Interviewer: The target is the HicB-like antitoxin of toxin-antitoxin system domain-containing protein from Chroococcales: MPTLPIFFFNMITYIATIHKDKDSDYGVQFYDFPGCISAGESIEEAKMMAKEALIGHINLMVTDGDVIPTPSTLESILKDKDYQDAVAFTTVEISEAILTNENLYVKNM

The starting nanobody, numbered sequentially, is: EVKLVESGGGLVQPGGSLRLSCAASGSGSGLFLMGWYRQTPGKQRDLVADINIFGSTRYGDSVKGRFTISRDNTKNTVYLQMNSLKPEDTAVYYCYGLDIIANEYWGQGTQVTVSS

Modelled complex:
């Protein structure tokens, strides 16, 4: 099984934007996934919950047969005025296998 | 690796003004977000104000209209102009920063005391 390391390193990185309402938790949005949101009471919690939210959102999209978008760059997100009120950004890495689960997709057909 | 150094705290009479400064130094000192939190005894730290590199600001409800945050990106420094100070503004004021990938940085805090 000498080729498994290459498959293991096939990761795709999406960017989460972090926002904070006054007196509230940190809110997280994904530029490439409208409606994929999460929250956390701290920056560390917000980062963790963002990964869980993205994985769940992508699983539903794959199940529905939706096209998974390619990641936007941080540079392009920073030029979008709707996101210039962010307090920070974080990256979320996901395995390419979750995006292209052909065995699961074939089984469910 | 980033250090935040506050200055400008002290004792002031009600209705008075103070100006806080916080300079970021060290490698990577161009922070995306800089601002101020304050803590009174028996309470959690509350947002006072913050400002990102685009000039987008947030203010706590209790300070809106009285405090003004600004930053000088060339000096990596944030300023808090505090006007019309009230006894309720008495607290330790902490400089706060986030780099663009959300690493947190805190200053050691400076005491502001507003008393008659």
């Amino acid at each position: 099984m000498p080729t498994l390391p290459i498959f293991f390193f096939n990761m795709i990185t999406y960017i989460a934007t972090i926002h904070k309402d006054k007196d509230s938790d940190y809110g997280v949005q994904f530029y490439d996934f409208p409606g994929c949101i999460s929250a956390g009471e701290s920056i560390e919690e917000a980062k963790m919950m963002a990964k869980e939210a993205l994985i769940g959102h992508i699983n539903l999209m794959v199940t529905d047969g939706d096209v998974i978008p390619t990641p936007s760059t941080l540079e392009s997100i920073l030029k979008d005025k709707d996101y210039q009120d962010a307090v920070a950004f974080t990256t979320v890495e996901i395995s390419e296998a979750i995006l292209t689960n052909e065995n699961l997709y074939v089984k469910n057909m | 690796e980033v250090k935040l150094v506050e200055s400008g705290g002290g004792l002031v009479q009600p209705g008075g003004s103070l100006r806080l400064s916080c300079a970021a130094s060290g490698s990577g000192s161009g922070l995306f977000l800089m601002g101020w939190y304050r803590q009174t005894p028996g309470k959690q730290r509350d947002l006072v104000a913050d400002i990102n590199i685009f000039g987008s600001t947030r203010y706590g409800d209790s300070v809106k209209g009285r405090f003004t945050i600004s930053r000088d990106n060339t000096k990596n420094t944030v300023y808090l102009q505090m006007n019309s100070l009230k006894p309720e503004d008495t607290a330790v004021y902490y400089c706060y920063g986030l780099d663009i990938i959300a690493n947190e940085y805190w200053g050691q805090g400076t005491q502001v005391t507003v008393s008659s």

Designer: Every structure and binding outcome here comes from computation rather than experiment.

Interviewer: Would you expect I101D to help this binder engage the target?

Designer: No, it should hinder engagement greatly. In CDR3, I101 only grazes the target's K47 and F89, yet the aspartate variant has no reliable binding position. Such light contacts don't explain the loss.

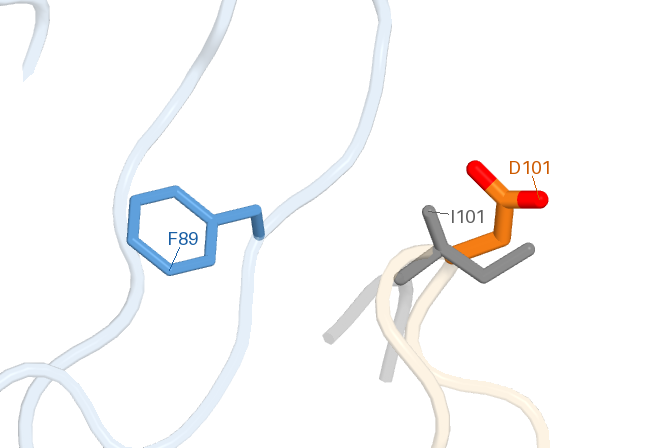
I101D beside the target's F89, with the old side chain gray, the new one orange and target residues blue. Here and below, any dashes link polar atoms that lie close in one sampled model; the text follows the consensus of the predictions, so the two can differ.

Interviewer: How does I100M fare against the incumbent, the best design so far?

Designer: It is predicted to fare far worse. I100 rests against the target's L74 and F89, and its backbone hydrogen-bonds to that of F89. Methionine is also hydrophobic, but its flexibility may suit this patch poorly; no clear docking emerges.

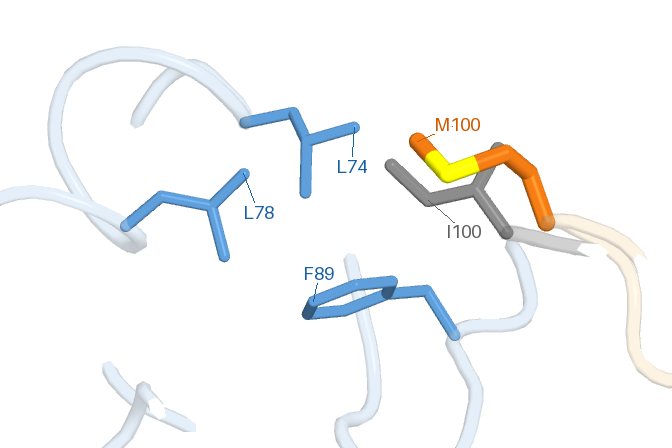
I100M with the target's L74, L78 and F89.

Interviewer: Does the D99V variant hold the target as well as before?

Designer: No, its modelled hold is much weaker, and its placement uncertain. D99 merely brushes the target's A88, so contacts say little. The aspartate might help shape CDR3.

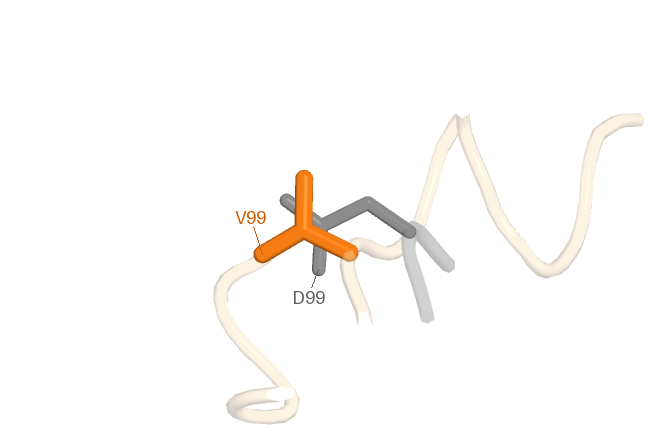
D99V, with no target residue near enough to draw.

Interviewer: Would you expect F32Y+F54N+E104D to loosen the hold?

Designer: Yes, greatly. F32 in CDR1 lies on the target's V87, A88 and F89; F54 in CDR2 meets target L78 and Q84; and E104 touches target I43. Losing a ring at 54 or reach at 104 could matter, but the variant has no dependable pose and no replacement is isolated.

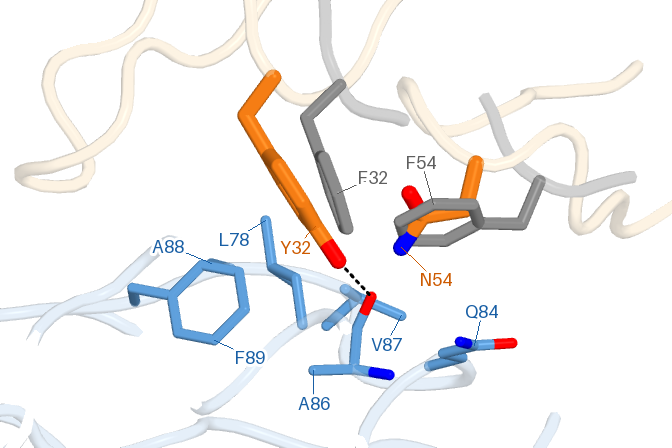
F32Y and F54N near the target's L78, Q84 and A86 to F89.

Interviewer: Should I101V help engagement?

Designer: No, it should plainly hinder it. Valine is just one carbon smaller, yet the complex becomes uncertain. Isoleucine's faint contact with the target's K47 and F89 offers no clear reason.

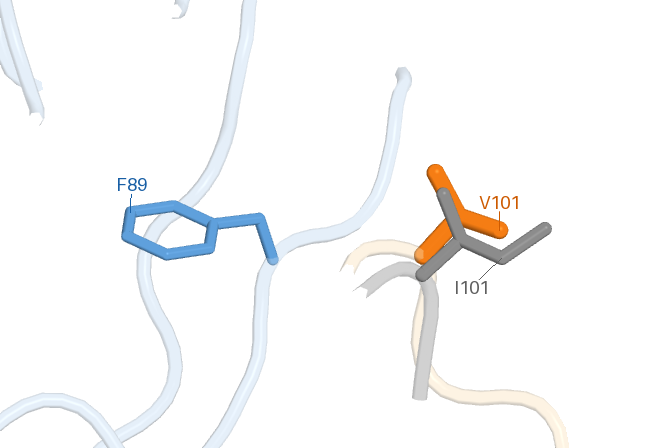
I101V beside the target's F89.

Interviewer: How does R58K+I100V+A102L compare with the incumbent?

Designer: Far worse in the prediction, with no trustworthy docking. R58 in CDR2 hydrogen-bonds to the target's K20 backbone, despite their like charges. Lysine keeps the charge but changes the bonding geometry, valine offers less surface to target L74 and F89, and leucine adds bulk where A102 meets target I43. Any could contribute.

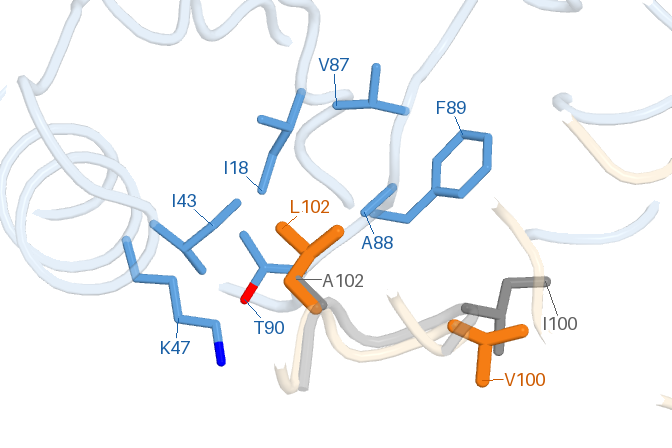
I100V and A102L laid onto the incumbent's pose, near the target's I43, K47 and V87 to T90.

Interviewer: Does F32Y+N52I+I101E hold on as well as before?

Designer: No, it is predicted to hold far less well and finds no settled position. N52 in CDR2 hydrogen-bonds to the target's backbone at Q84 and A86, which an isoleucine side chain cannot do. That is a plausible cost, though inseparable from the new hydroxyl at 32 and charge at 101.

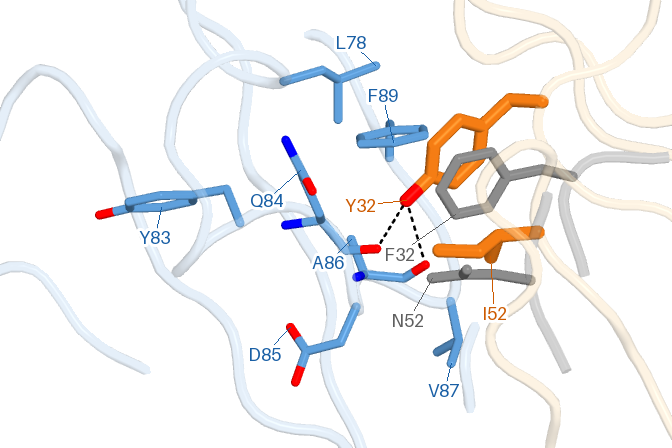
F32Y and N52I near the target's L78, Y83 to V87 and F89.

Interviewer: Would you expect F54Y to loosen the hold?

Designer: Yes, it should plainly loosen. F54 sits against the target's L78 and Q84, whereas the tyrosine variant cannot be placed reliably. A polar group may be unwelcome beside that leucine.

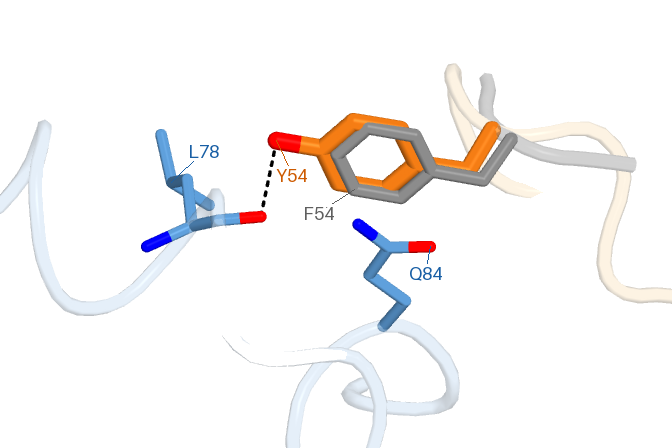
F54Y with the target's L78 and Q84.

Interviewer: Would you expect L98Y to help engagement?

Designer: No, it should hinder it badly. L98 in CDR3 nestles against the target's hydrophobic I43 and V87. Tyrosine may be too large or polar there, and no convincing complex forms.

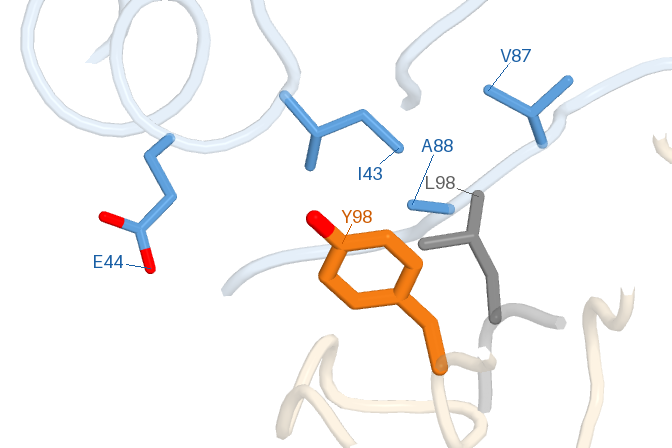
L98Y with the target's I43, E44, V87 and A88.

Interviewer: How does I100L fare against the incumbent?

Designer: Far worse, by prediction. Leucine only moves isoleucine's branch, yet the fit against the target's L74 and F89 gives way to an uncertain pose. Shape seems to matter beyond hydrophobicity.

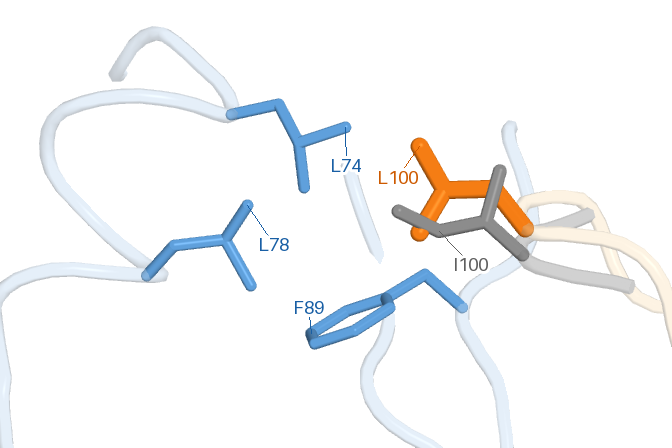
I100L with the target's L74, L78 and F89.

Interviewer: Does F32Y alone hold on as well as before?

Designer: Yes, and the predicted hold is plainly better, so it becomes the incumbent. The ring keeps the target's V87, A88 and F89, adds contact with A86, and hydrogen-bonds to A86's backbone. That bond, presumably through the hydroxyl, likely explains the gain. Elsewhere, binder L98 leaves target V87, and binder K64 no longer sits near the like-charged target K22. The earlier combinations containing F32Y probably suffer from their other replacements.

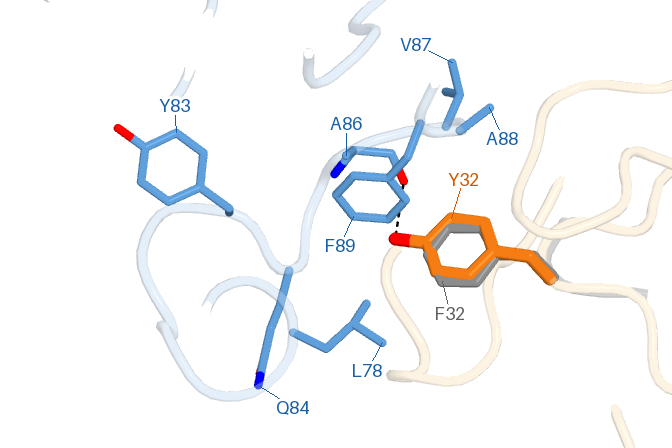
F32Y with the target's L78, Y83, Q84 and A86 to F89.

Interviewer: With Y32 carried forward, would you expect S56G+Y96G+D99N to loosen the hold?

Designer: Yes, greatly, leaving no dependable pose. S56 in CDR2 touches the target's D85, while Y96 skims target Y26 and I43, and D99 skims target A88. Two glycines could make the loops too mobile, but the three effects aren't separated.

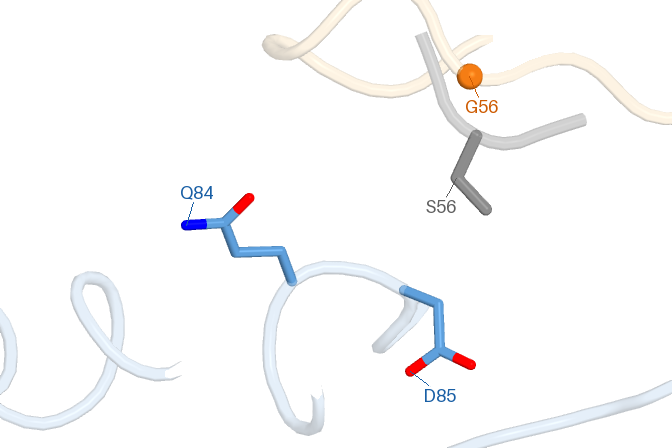
S56G near the target's Q84 and D85.

Interviewer: Should I101D help engagement on this incumbent?

Designer: No, it should again hinder it greatly. Here the backbone of I101 hydrogen-bonds to the target's K47. Aspartate could in principle keep that bond, so the contacts don't explain why its placement is unreliable.

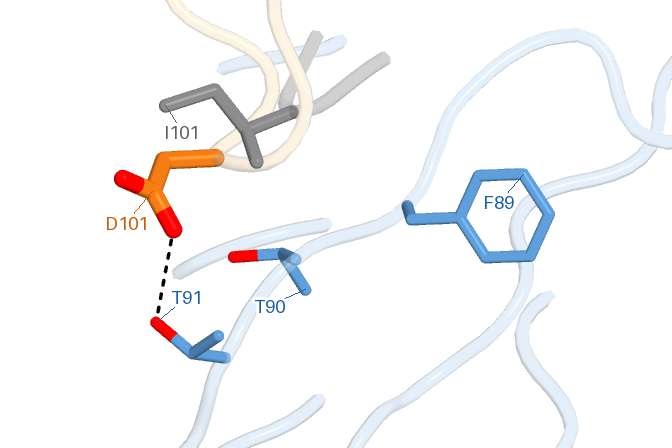
I101D near the target's F89, T90 and T91.

Interviewer: How does R58N+I100F+I101D compare with the incumbent?

Designer: It is predicted to fare far better and becomes the incumbent. F100 lies against the target's L74 and L78, where I100 meets L78 and F89 in the previous incumbent. The backbone bond with target F89 passes from binder residue 100 to A102, which also contacts target K47. D101 trades its bond to K47 for hydrogen bonds with the target's T90 and T91, including T91's backbone.

N58 still touches target K20, losing both the hydrogen bond and the like-charge clash. Binder D61 also loses its salt bridge with target K22.

Interviewer: What does that say about the aspartate?

Designer: Its value depends on context. I infer that CDR3 shifts along the target's strand, seating the ring on the leucines and bringing the carboxylate to the threonines. Neither I100F nor R58N is tested alone, so the credit belongs to the set.

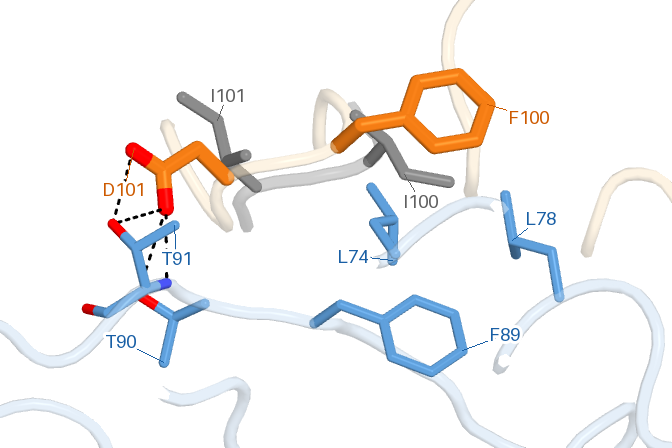
I100F and I101D with the target's L74, L78, F89, T90 and T91.

Interviewer: With those three retained, does D101R hold on as well as before?

Designer: No, its predicted hold is far weaker. D101's bonds to the target's T90 and T91 vanish, and arginine makes no lasting contact. Binder E104 also leaves target I43. This site seems to suit a short hydrogen-bond acceptor better than a long, positive donor.

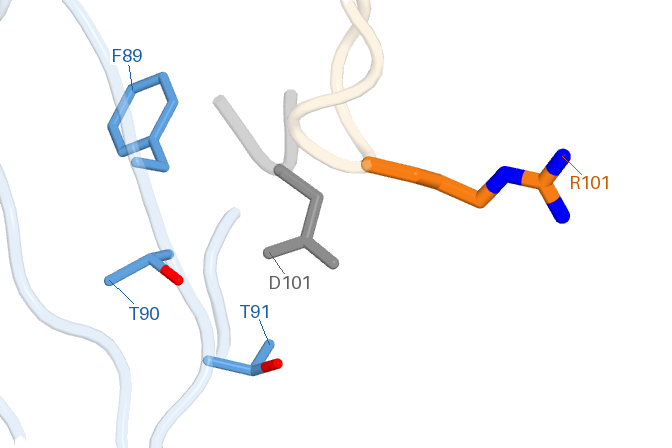
D101R near the target's F89, T90 and T91.

Interviewer: Would you expect Y32R+S56A+F100Y to loosen the hold?

Designer: Yes, greatly, and no reliable complex emerges. Arginine replaces the ring covering the target's A86 to F89, alanine drops a hydroxyl beside target D85, and tyrosine adds one near target L74 and L78. Each could be costly, but none is isolated.

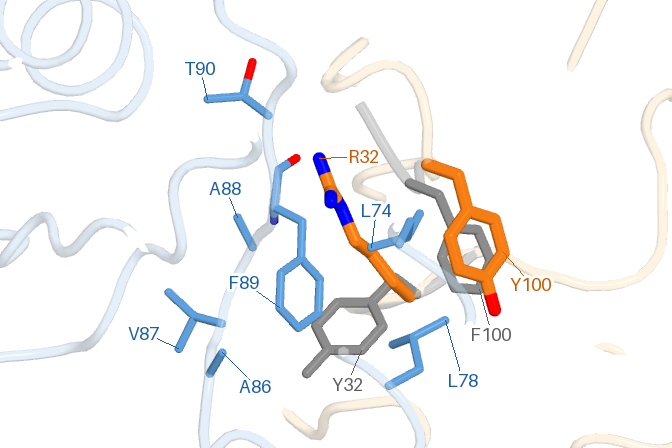
Y32R and F100Y laid onto the incumbent's pose, near the target's L74, L78 and A86 to T90.

Interviewer: Which design is best overall?

Designer: The one carrying F32Y+R58N+I100F+I101D, with a confidently modelled interface and predicted binding far better than at the start: EVKLVESGGGLVQPGGSLRLSCAASGSGSGLYLMGWYRQTPGKQRDLVADINIFGSTNYGDSVKGRFTISRDNTKNTVYLQMNSLKPEDTAVYYCYGLDFDANEYWGQGTQVTVSS

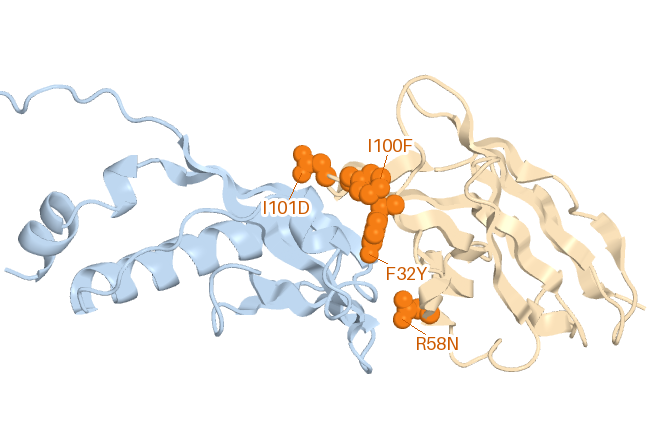
The final complex, with the target pale blue, the binder pale orange and side chains that differ from the start as orange spheres.

Interviewer: What does this target want from a binder?

Designer: The predictions favor engaging its Q84 to T91 stretch with both packing and hydrogen bonds. On the binder, that means tyrosine at 32 to cover target A86 to F89 and bond to the backbone, asparagine at 52 for the Q84 and A86 backbone, and residue 102's backbone paired with target F89. Aspartate at 101 suits target T90 and T91, but is favored only alongside F100 and N58.

They also favor well-fitted hydrophobic side chains: the binder's F54 and F100 against the target's helical leucines, L98 against target I43, and L33 against target V87. At the margins, binder Y37 hydrogen-bonds to target Y26, and N58 meets target K20 without a competing positive charge.

They disfavor tyrosine at 54 or 98, arginine at 101, and, in the starting design, valine at 99 or 101 and methionine or leucine at 100. Even conservative CDR3 replacements can be costly, so neighboring positions there are best judged together.